# Substitutions in a minibinder against a Psychrobacter roadblock/LC7 domain-containing protein

The target was a roadblock/LC7 domain-containing protein from Psychrobacter.

Target sequence: MQRLKNIFSGPMGVDKLSAVGSSILALVQALTNEAHLTGCRSVILDVQDGKIMISAVPNQHQPMIVIIVTKQQVLLGQIMYGMNKTINHLTELDQQYNNK

Starting binder: SLTIEELEEEIMELAKELILNGENMSEEERQEIVERRNELAEEVEELKAEAGEDEIYIFVALAFKGKWLLAPIPYFN

The two are predicted to dock like this:
């Protein structure tokens, strides 16, 4: 199991993860559109030593993507629950955005 | 010697500032906040590893002027 702390201590870790995650969502959305499906909600990556779930936040002001990284033994239902709660919190916070 | 909870509270306050006010900041101001958050997140990661609580990590990626910033946030029960 790769330790999750290397995400921040790697040579290009944080910026690369964000950029790659955004690109993956865009590519998957293009794929689902070719299959005549709309509204791609999330992408789940199940790898040997962990899981990654990537989802866009459906919000009005600050564009946001949530990325959850877990050890492999974490159940998919736990990850989906955490994603849903996180999106709800971020959506509520985005509503506090003071626009003119 | 802040606790995990105290560190995560500070991390969340920095994330809120980026989410609510980030587009009105300069790139340098956002980067200072990101650097502070990265320092705190590294400390939290070390403490969680010692406590056996390092199974789930959540990050929010924020886009400002074509650049992405990654900000860890606490897992909510």
């Amino acid at each position: 199991m790769q330790r999750l702390k290397n995400i921040f201590s790697g040579p290009m870790g944080v910026d690369k993860l964000s950029a790659v995650g955004s690109s993956i969502l865009a590519l998957v959305q293009a794929l689902t559109n070719e299959a005549h499906l709309t509204g791609c909600r999330s992408v789940i990556l199940d790898v040997q030593d962990g899981k990654i779930m990537i989802s866009a936040v459906p919000n009005q002001h600050q564009p946001m993507i949530v990325i959850i990284v877990t050890k492999q033994q974490v159940l998919l239902g736990q990850i989906m629950y955490g994603m849903n709660k996180t999106i709800n919190h971020l959506t509520e916070l985005d509503q506090q955005y003071n626009n003119k | 010697s802040l606790t995990i909870e105290e560190l995560e509270e500070e991390i969340m306050e920095l994330a809120k500032e980026l989410i609510l006010n980030g587009e009105n900041m300069s790139e340098e101001e956002r980067q200072e906040i990101v650097e502070r958050r990265n320092e705190l997140a590294e400390e939290v990661e070390e403490l969680k590893a010692e406590a056996g609580e390092d199974e789930i990590y959540i990050f929010v990626a924020l886009a400002f002027k074509g650049k992405w910033l990654l900000a860890p946030i606490p897992y909510f029960n």

All structures and binding effects described here were computed, not measured.

## Round 1: I19R

Ile19, in the binder's first helix, packed against the target's Met64 and Leu93. With I19R, binding was predicted to be far weaker than for the starting design, which remained the current lead. No reliable bound pose emerged, probably because a charged side chain is costly to bury between two hydrophobic ones.

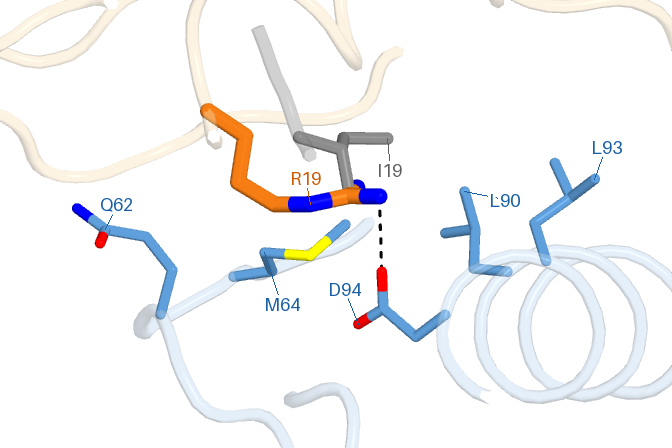
I19R, with the old side chain in gray, the new one in orange, and target residues including Met64 and Leu93 in blue. Throughout, dashed lines are the polar contacts of just the one model drawn; the text follows the consensus of the predictions, so the two can differ.

## Round 2: L70H

Leu70, on the binder's second strand, rested on Val14 and Leu17 of a target helix. The L70H complex was likely looser than the current lead's. The variant could not be placed with confidence, and a polar imidazole ring may be a poor match for this aliphatic patch.

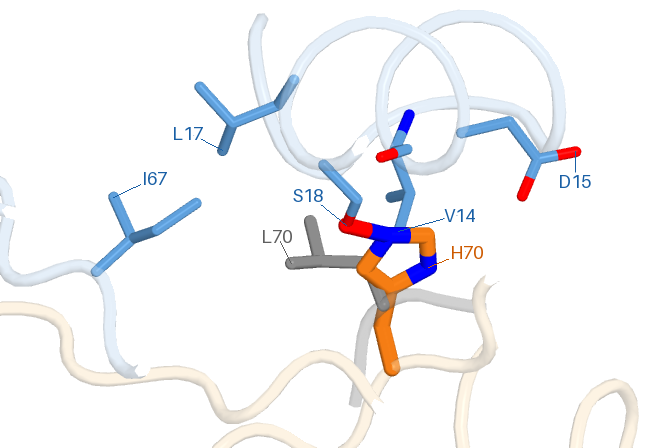
L70H near the target's Val14 and Leu17.

## Round 3: E55Q

The binder's loop residue Glu55 lay against the target's Lys71, and their backbones shared a hydrogen bond. In the E55Q variant, the predicted hold on the target was essentially unchanged, and the lead stood. Gln55 only grazed Lys71 and its neighbors, and the binder's Asp54 lost its salt bridge to that lysine. New packing by the binder's Tyr57 and Phe59 may have compensated.

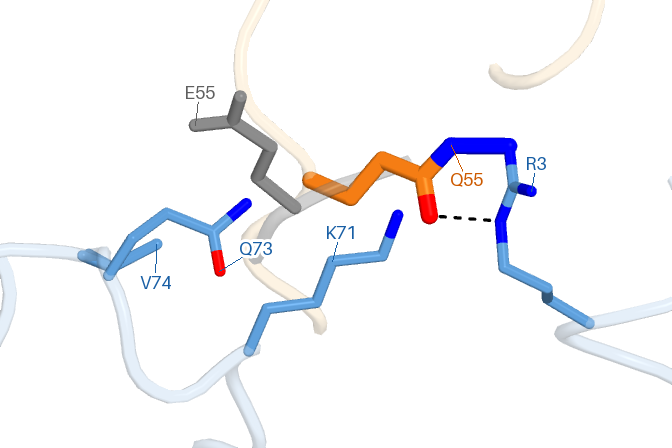
E55Q beside the target's Lys71 and Val74.

## Round 4: E55K

E55K reversed the charge of the same glutamate next to the target's Lys71. Computed binding was weaker than in the current lead. Lys55 still touched Lys71, now bringing two positive charges together. The Asp54 salt bridge disappeared too, but it had also done so with glutamine, so repulsion seemed the better explanation.

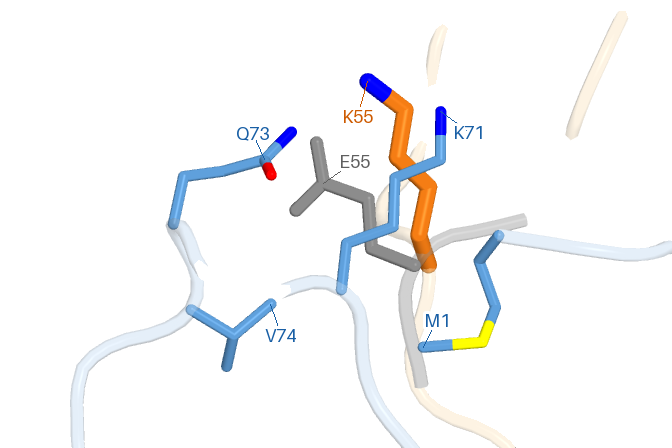
E55K beside the target's Lys71 and Gln73.

## Round 5: D54N

D54N neutralized the binder's loop aspartate that formed the salt bridge with the target's Lys71. The resulting complex was likely about as tight as the current lead's, and the substitution was not kept. Asn54 hydrogen-bonded to Lys71, which apparently served as well as the charge pair.

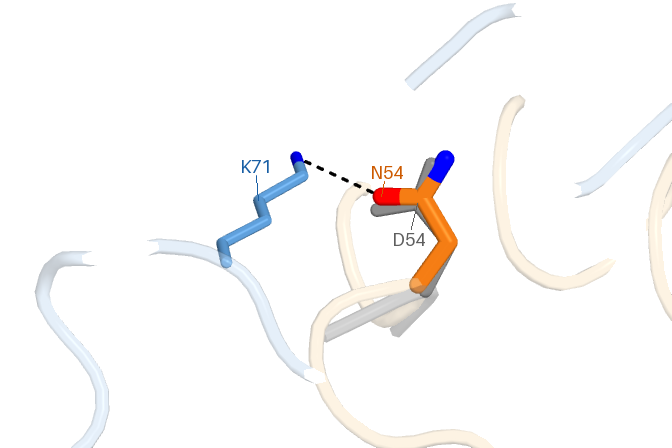
D54N with the target's Lys71.

## Round 6: Y75N

Tyr75, in the binder's C-terminal loop, lay over Gly82 of a target helix. With Y75N, the modelled hold was about the same, so the lead did not change. Asn75 made no lasting contact, suggesting that the ring had contributed little in this design.

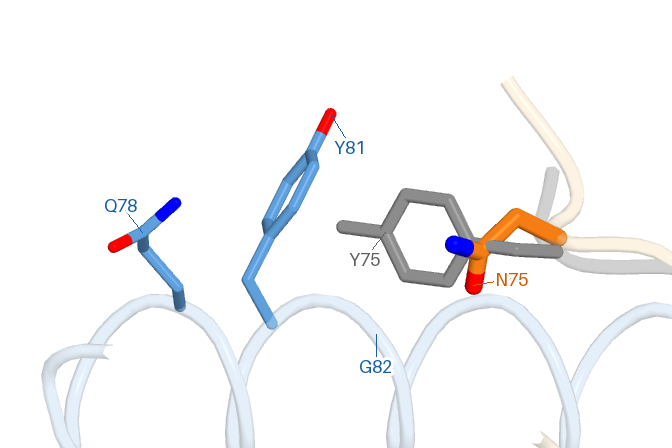
Y75N near the target's Gln78, Tyr81 and Gly82.

## Round 7: D54S

D54S put a smaller residue in place of Asp54, the binder's salt-bridge partner for target Lys71. Binding was predicted to be weaker than in the current lead. Ser54 had no stable target contact, although the binder's Leu20 and Asn21 gained hydrogen bonds to the target's Lys100. Unlike asparagine, serine was perhaps too short to reach Lys71.

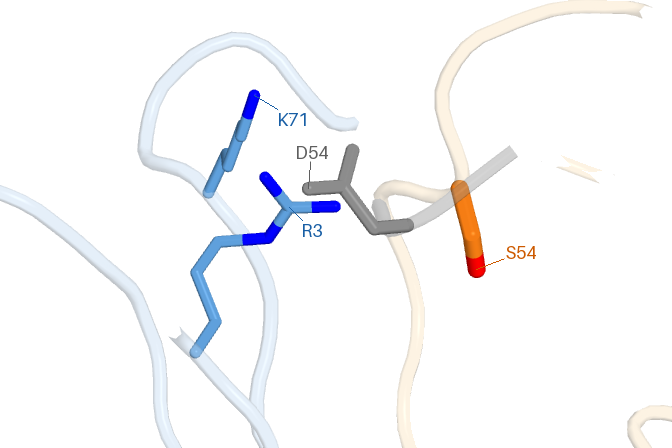
D54S with the target's Arg3 and Lys71.

## Round 8: K16F

Lys16, in the binder's first helix, packed on the target's Leu93. The complex bearing K16F was likely looser than the current lead's. No dependable pose was found, leaving the cause uncertain. Lysine can lay its flexible carbon chain on a leucine while keeping its tip in water, and a rigid ring may not have fitted that space.

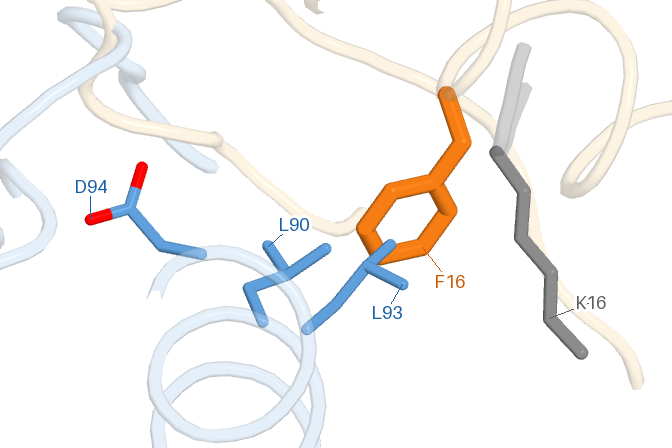
K16F, overlaid on the earlier design's pose, near the target's Leu90, Leu93 and Asp94.

## Round 9: F59S

Phe59, on the binder's first strand, packed against the target's Ile7, Phe8 and Val69 while its backbone paired with Ile67. The F59S variant's predicted hold was far weaker. It had no convincing bound arrangement. Serine presumably left a cavity in this hydrophobic cluster, and it also favors strands less than phenylalanine does.

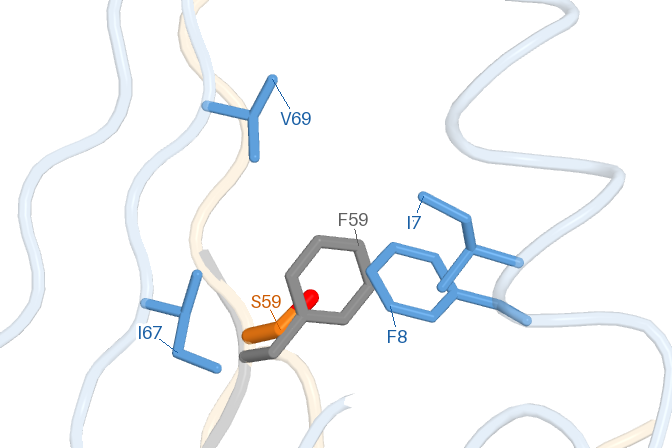
F59S among the target's Ile7, Phe8, Ile67 and Val69.

## Round 10: I19V

I19V trimmed one carbon from the binder's Ile19, which touched both Met64 and Leu93 on the target. Computed binding was weaker than in the current lead. Val19 kept Leu93 but lost Met64, and a new backbone hydrogen bond from the binder's Ala63 to the target's Pro63 did not make up the difference. Together with I19R, this suggested that the position needs both hydrophobicity and reach.

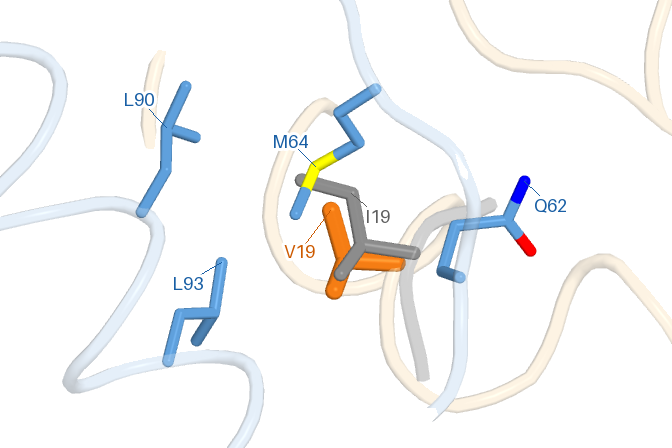
I19V near the target's Met64, Leu90 and Leu93.

## Round 11: F76P

Phe76, in the binder's C-terminal loop, leaned on the target's His89. The F76P complex was predicted to be tighter, and this variant became the current lead. Pro76 sat instead on Gly82 and Lys85 of the same helix, while the binder's Tyr75 gained packing on the target's Gln78 and a hydrogen bond to its backbone. Proline restricts the backbone and may have steadied the tail over the flat spot left by the glycine.

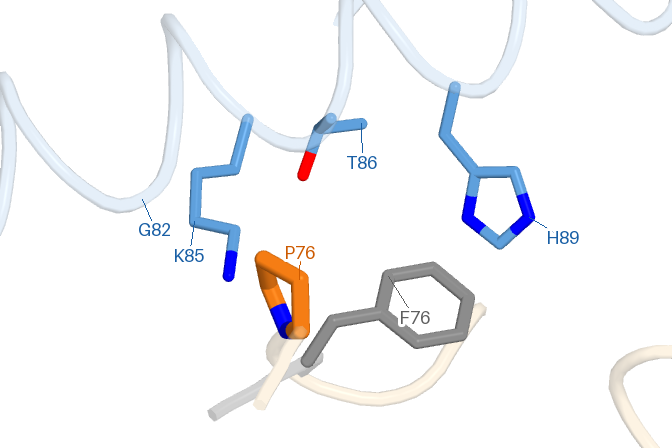
F76P alongside the target's Gly82, Lys85 and His89.

## Round 12: E35R

Glu35, in the binder's second helix, had no persistent contact with the target. With E35R added to F76P, the expected hold was about the same, and the substitution was dropped. Arg35 found no partner either, consistent with a position outside the interface.

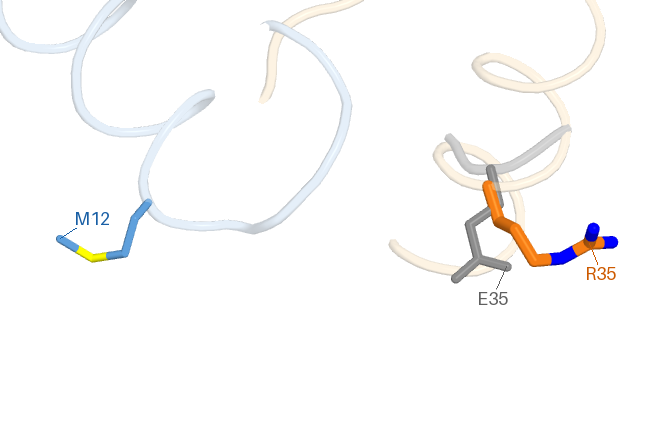
E35R with the target's Met12.

## Round 13: E42R

Glu42, farther along that binder helix, also lacked a steady target contact. In the E42R variant, binding was predicted to be weaker than in the current lead. Arg42 made no lasting contact, so the contacts did not explain the loss. Longer-range repulsion from the target's Lys5 was one possibility.

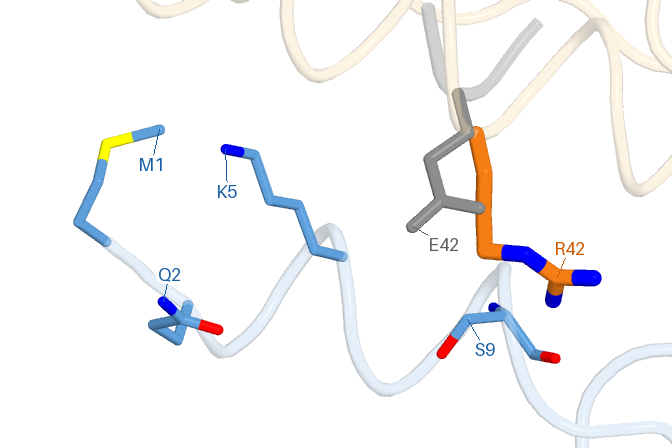
E42R near the target's Met1, Gln2 and Lys5.

## Round 14: I58F

Ile58, on the binder's first strand, packed against the target's Ile68. The complex with I58F was likely far looser than the current lead's. Phe58 kept Ile68 and also reached the target's Gly82 and Thr86, but other contacts vanished, including binder Leu20 on target Leu93 and binder Glu55 on target Lys71. The larger ring probably acted as a wedge, gaining local contact at the expense of the overall fit.

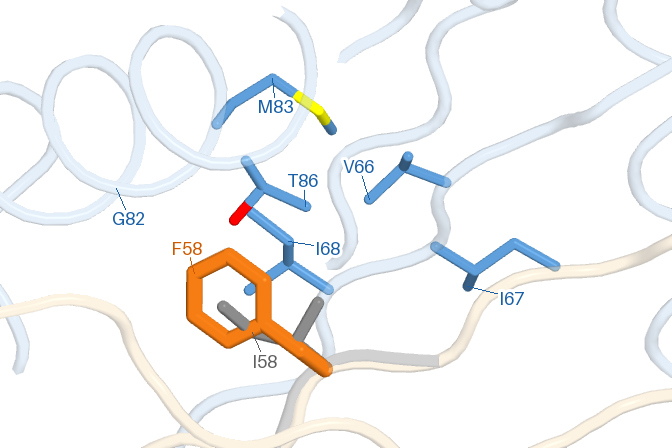
I58F among the target's Ile68, Gly82 and Thr86.

## Round 15: L62M

Leu62, farther along the same binder strand, touched the target's Met64. In the L62M variant, the predicted hold was far stronger, and the design carrying L62M/F76P became the current lead. Met62 packed on both Met64 and Gln62 of the target. The binder's Ile19, Leu20 and Tyr57 gained contacts with the target's Asp94, Tyr97 and Ile7, respectively, while a few others were lost, among them the Asp54 salt bridge. A flexible, unbranched side chain may have let the whole binder settle more comfortably.

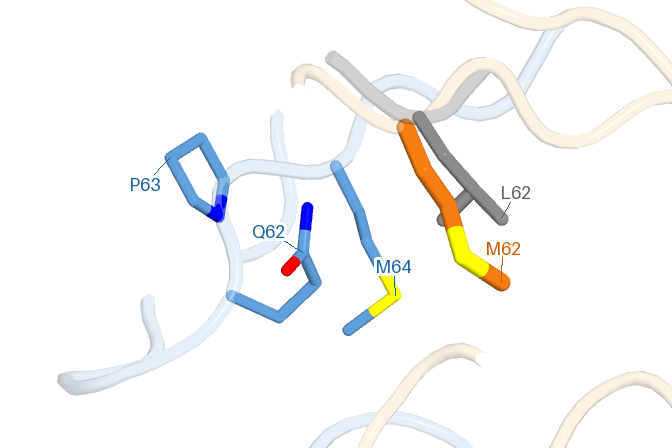
L62M beside the target's Gln62, Pro63 and Met64.

## Round 16: F64S

Phe64, near the end of the binder's first strand, covered Gln62 in a target loop. With F64S, computed binding was far weaker than in the current lead. Ser64 hardly reached Gln62, and the recently gained contacts of the binder's Ile19 and Tyr57 disappeared, although its second helix picked up others. The ring probably anchored this end of the strand and may also have supported the binder's own fold.

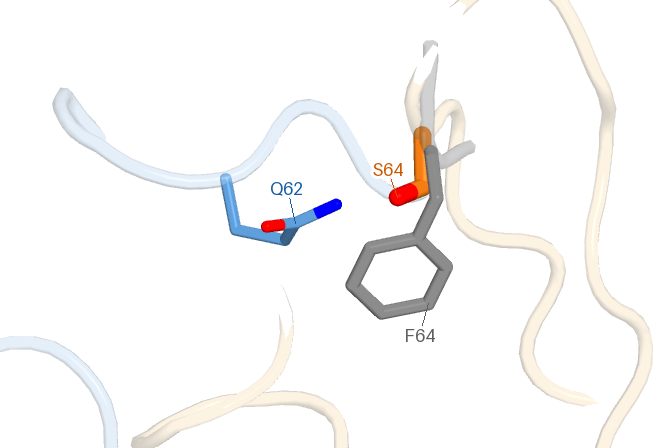
F64S next to the target's Gln62.

## Round 17: W68R

Trp68, on the binder's second strand, packed on the target's Asp15, Ser18, Ala19 and Ile65, with a backbone hydrogen bond to Asp15. The W68R complex was likely far looser than the current lead's. Arg68 kept only Ser18 and Ala19 and formed no salt bridge with Asp15. A narrow, charged side chain apparently could not replace the broad indole that spanned the target's helix and strand.

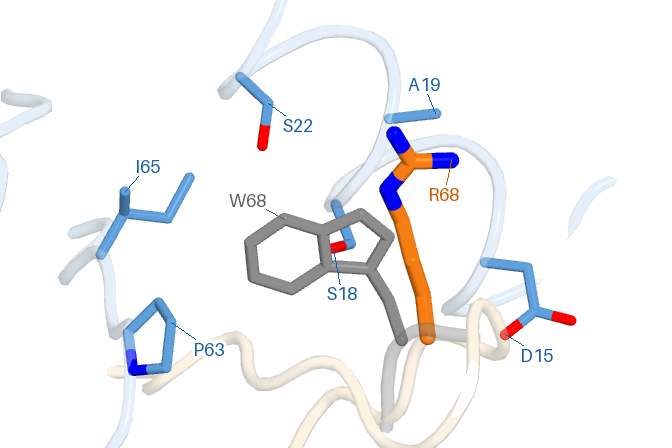
W68R among the target's Asp15, Ser18, Ala19 and Ile65.

## Round 18: N77S

The binder's terminal Asn77 hydrogen-bonded through its backbone to the target's Lys85. With N77S, the modelled hold was effectively unchanged, and the lead was retained. Ser77 only brushed Lys85, so that bond seemed to matter little, as is common at a mobile chain end.

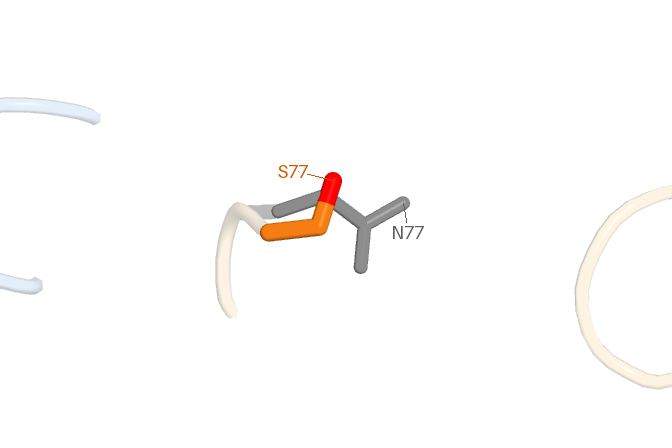
N77S, with no target residue close enough to be drawn.

## Round 19: A49E

Ala49, in the binder's second helix, had no stable contact with the target. In the A49E variant, binding was predicted to be about as strong as in the current lead, and the substitution was not kept. Glu49 did form a salt bridge with the target's Arg3, but exposed charge pairs often gain little over staying hydrated.

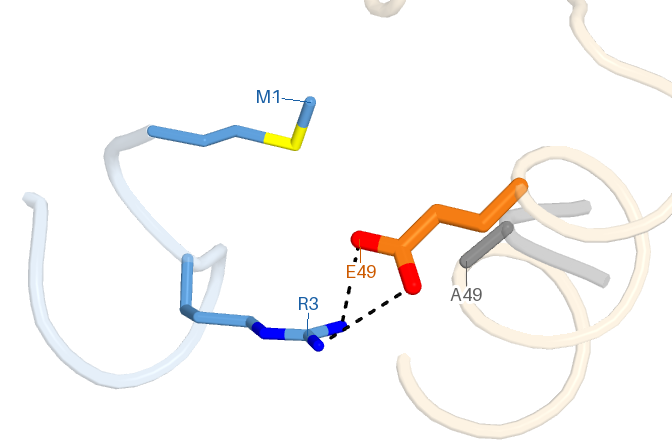
A49E near the target's Met1 and Arg3.

## The final design and what the predictions favor

The best design overall carried L62M/F76P. It had a confidently modelled interface and was predicted to bind far more tightly than the starting binder.

Final binder: SLTIEELEEEIMELAKELILNGENMSEEERQEIVERRNELAEEVEELKAEAGEDEIYIFVAMAFKGKWLLAPIPYPN

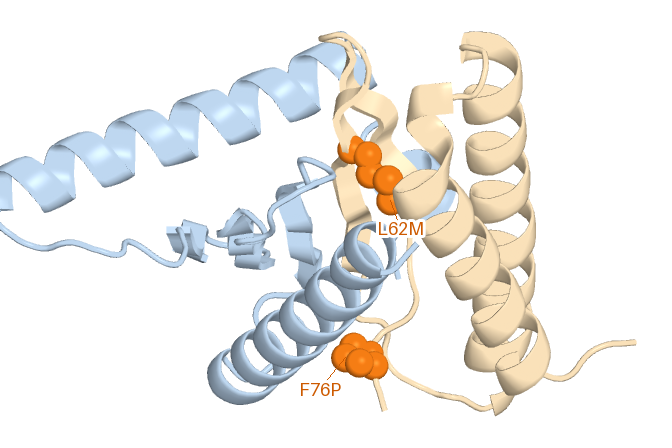
The final complex, with the target in pale blue, the binder in pale orange and the substituted side chains as orange spheres.

The predictions favored a binder that paired its first strand with the target's strand from Ile65 to Val69 and flanked that pairing with well-fitted nonpolar side chains. On the binder, that meant Phe59 against the target's Ile7 and Phe8, the compact Ile58 on Ile68, the flexible Met62 over Gln62 and Met64, and the aromatic Phe64 on Gln62. On the second strand, the broad Trp68 suited the surface around the target's Ser18 and Ile65, and the aliphatic Leu70 suited Val14.

In the binder's first helix, the models preferred Ile19, long enough to span the target's Met64 and Leu93, and lysine over phenylalanine at position 16. In the tail, they preferred Pro76 against the target's Gly82 and Lys85. Acidic or amide side chains both served at binder positions 54 and 55, and the substitutions tried at 35, 49, 75 and 77 made little difference.

The changes to avoid, by these predictions, were putting polar or charged groups on the hydrophobic patches, shrinking binder residues 19, 54, 59 or 64, enlarging 58, and placing positive charge at 42 or 55. An extra contact or salt bridge did not by itself bring tighter predicted binding.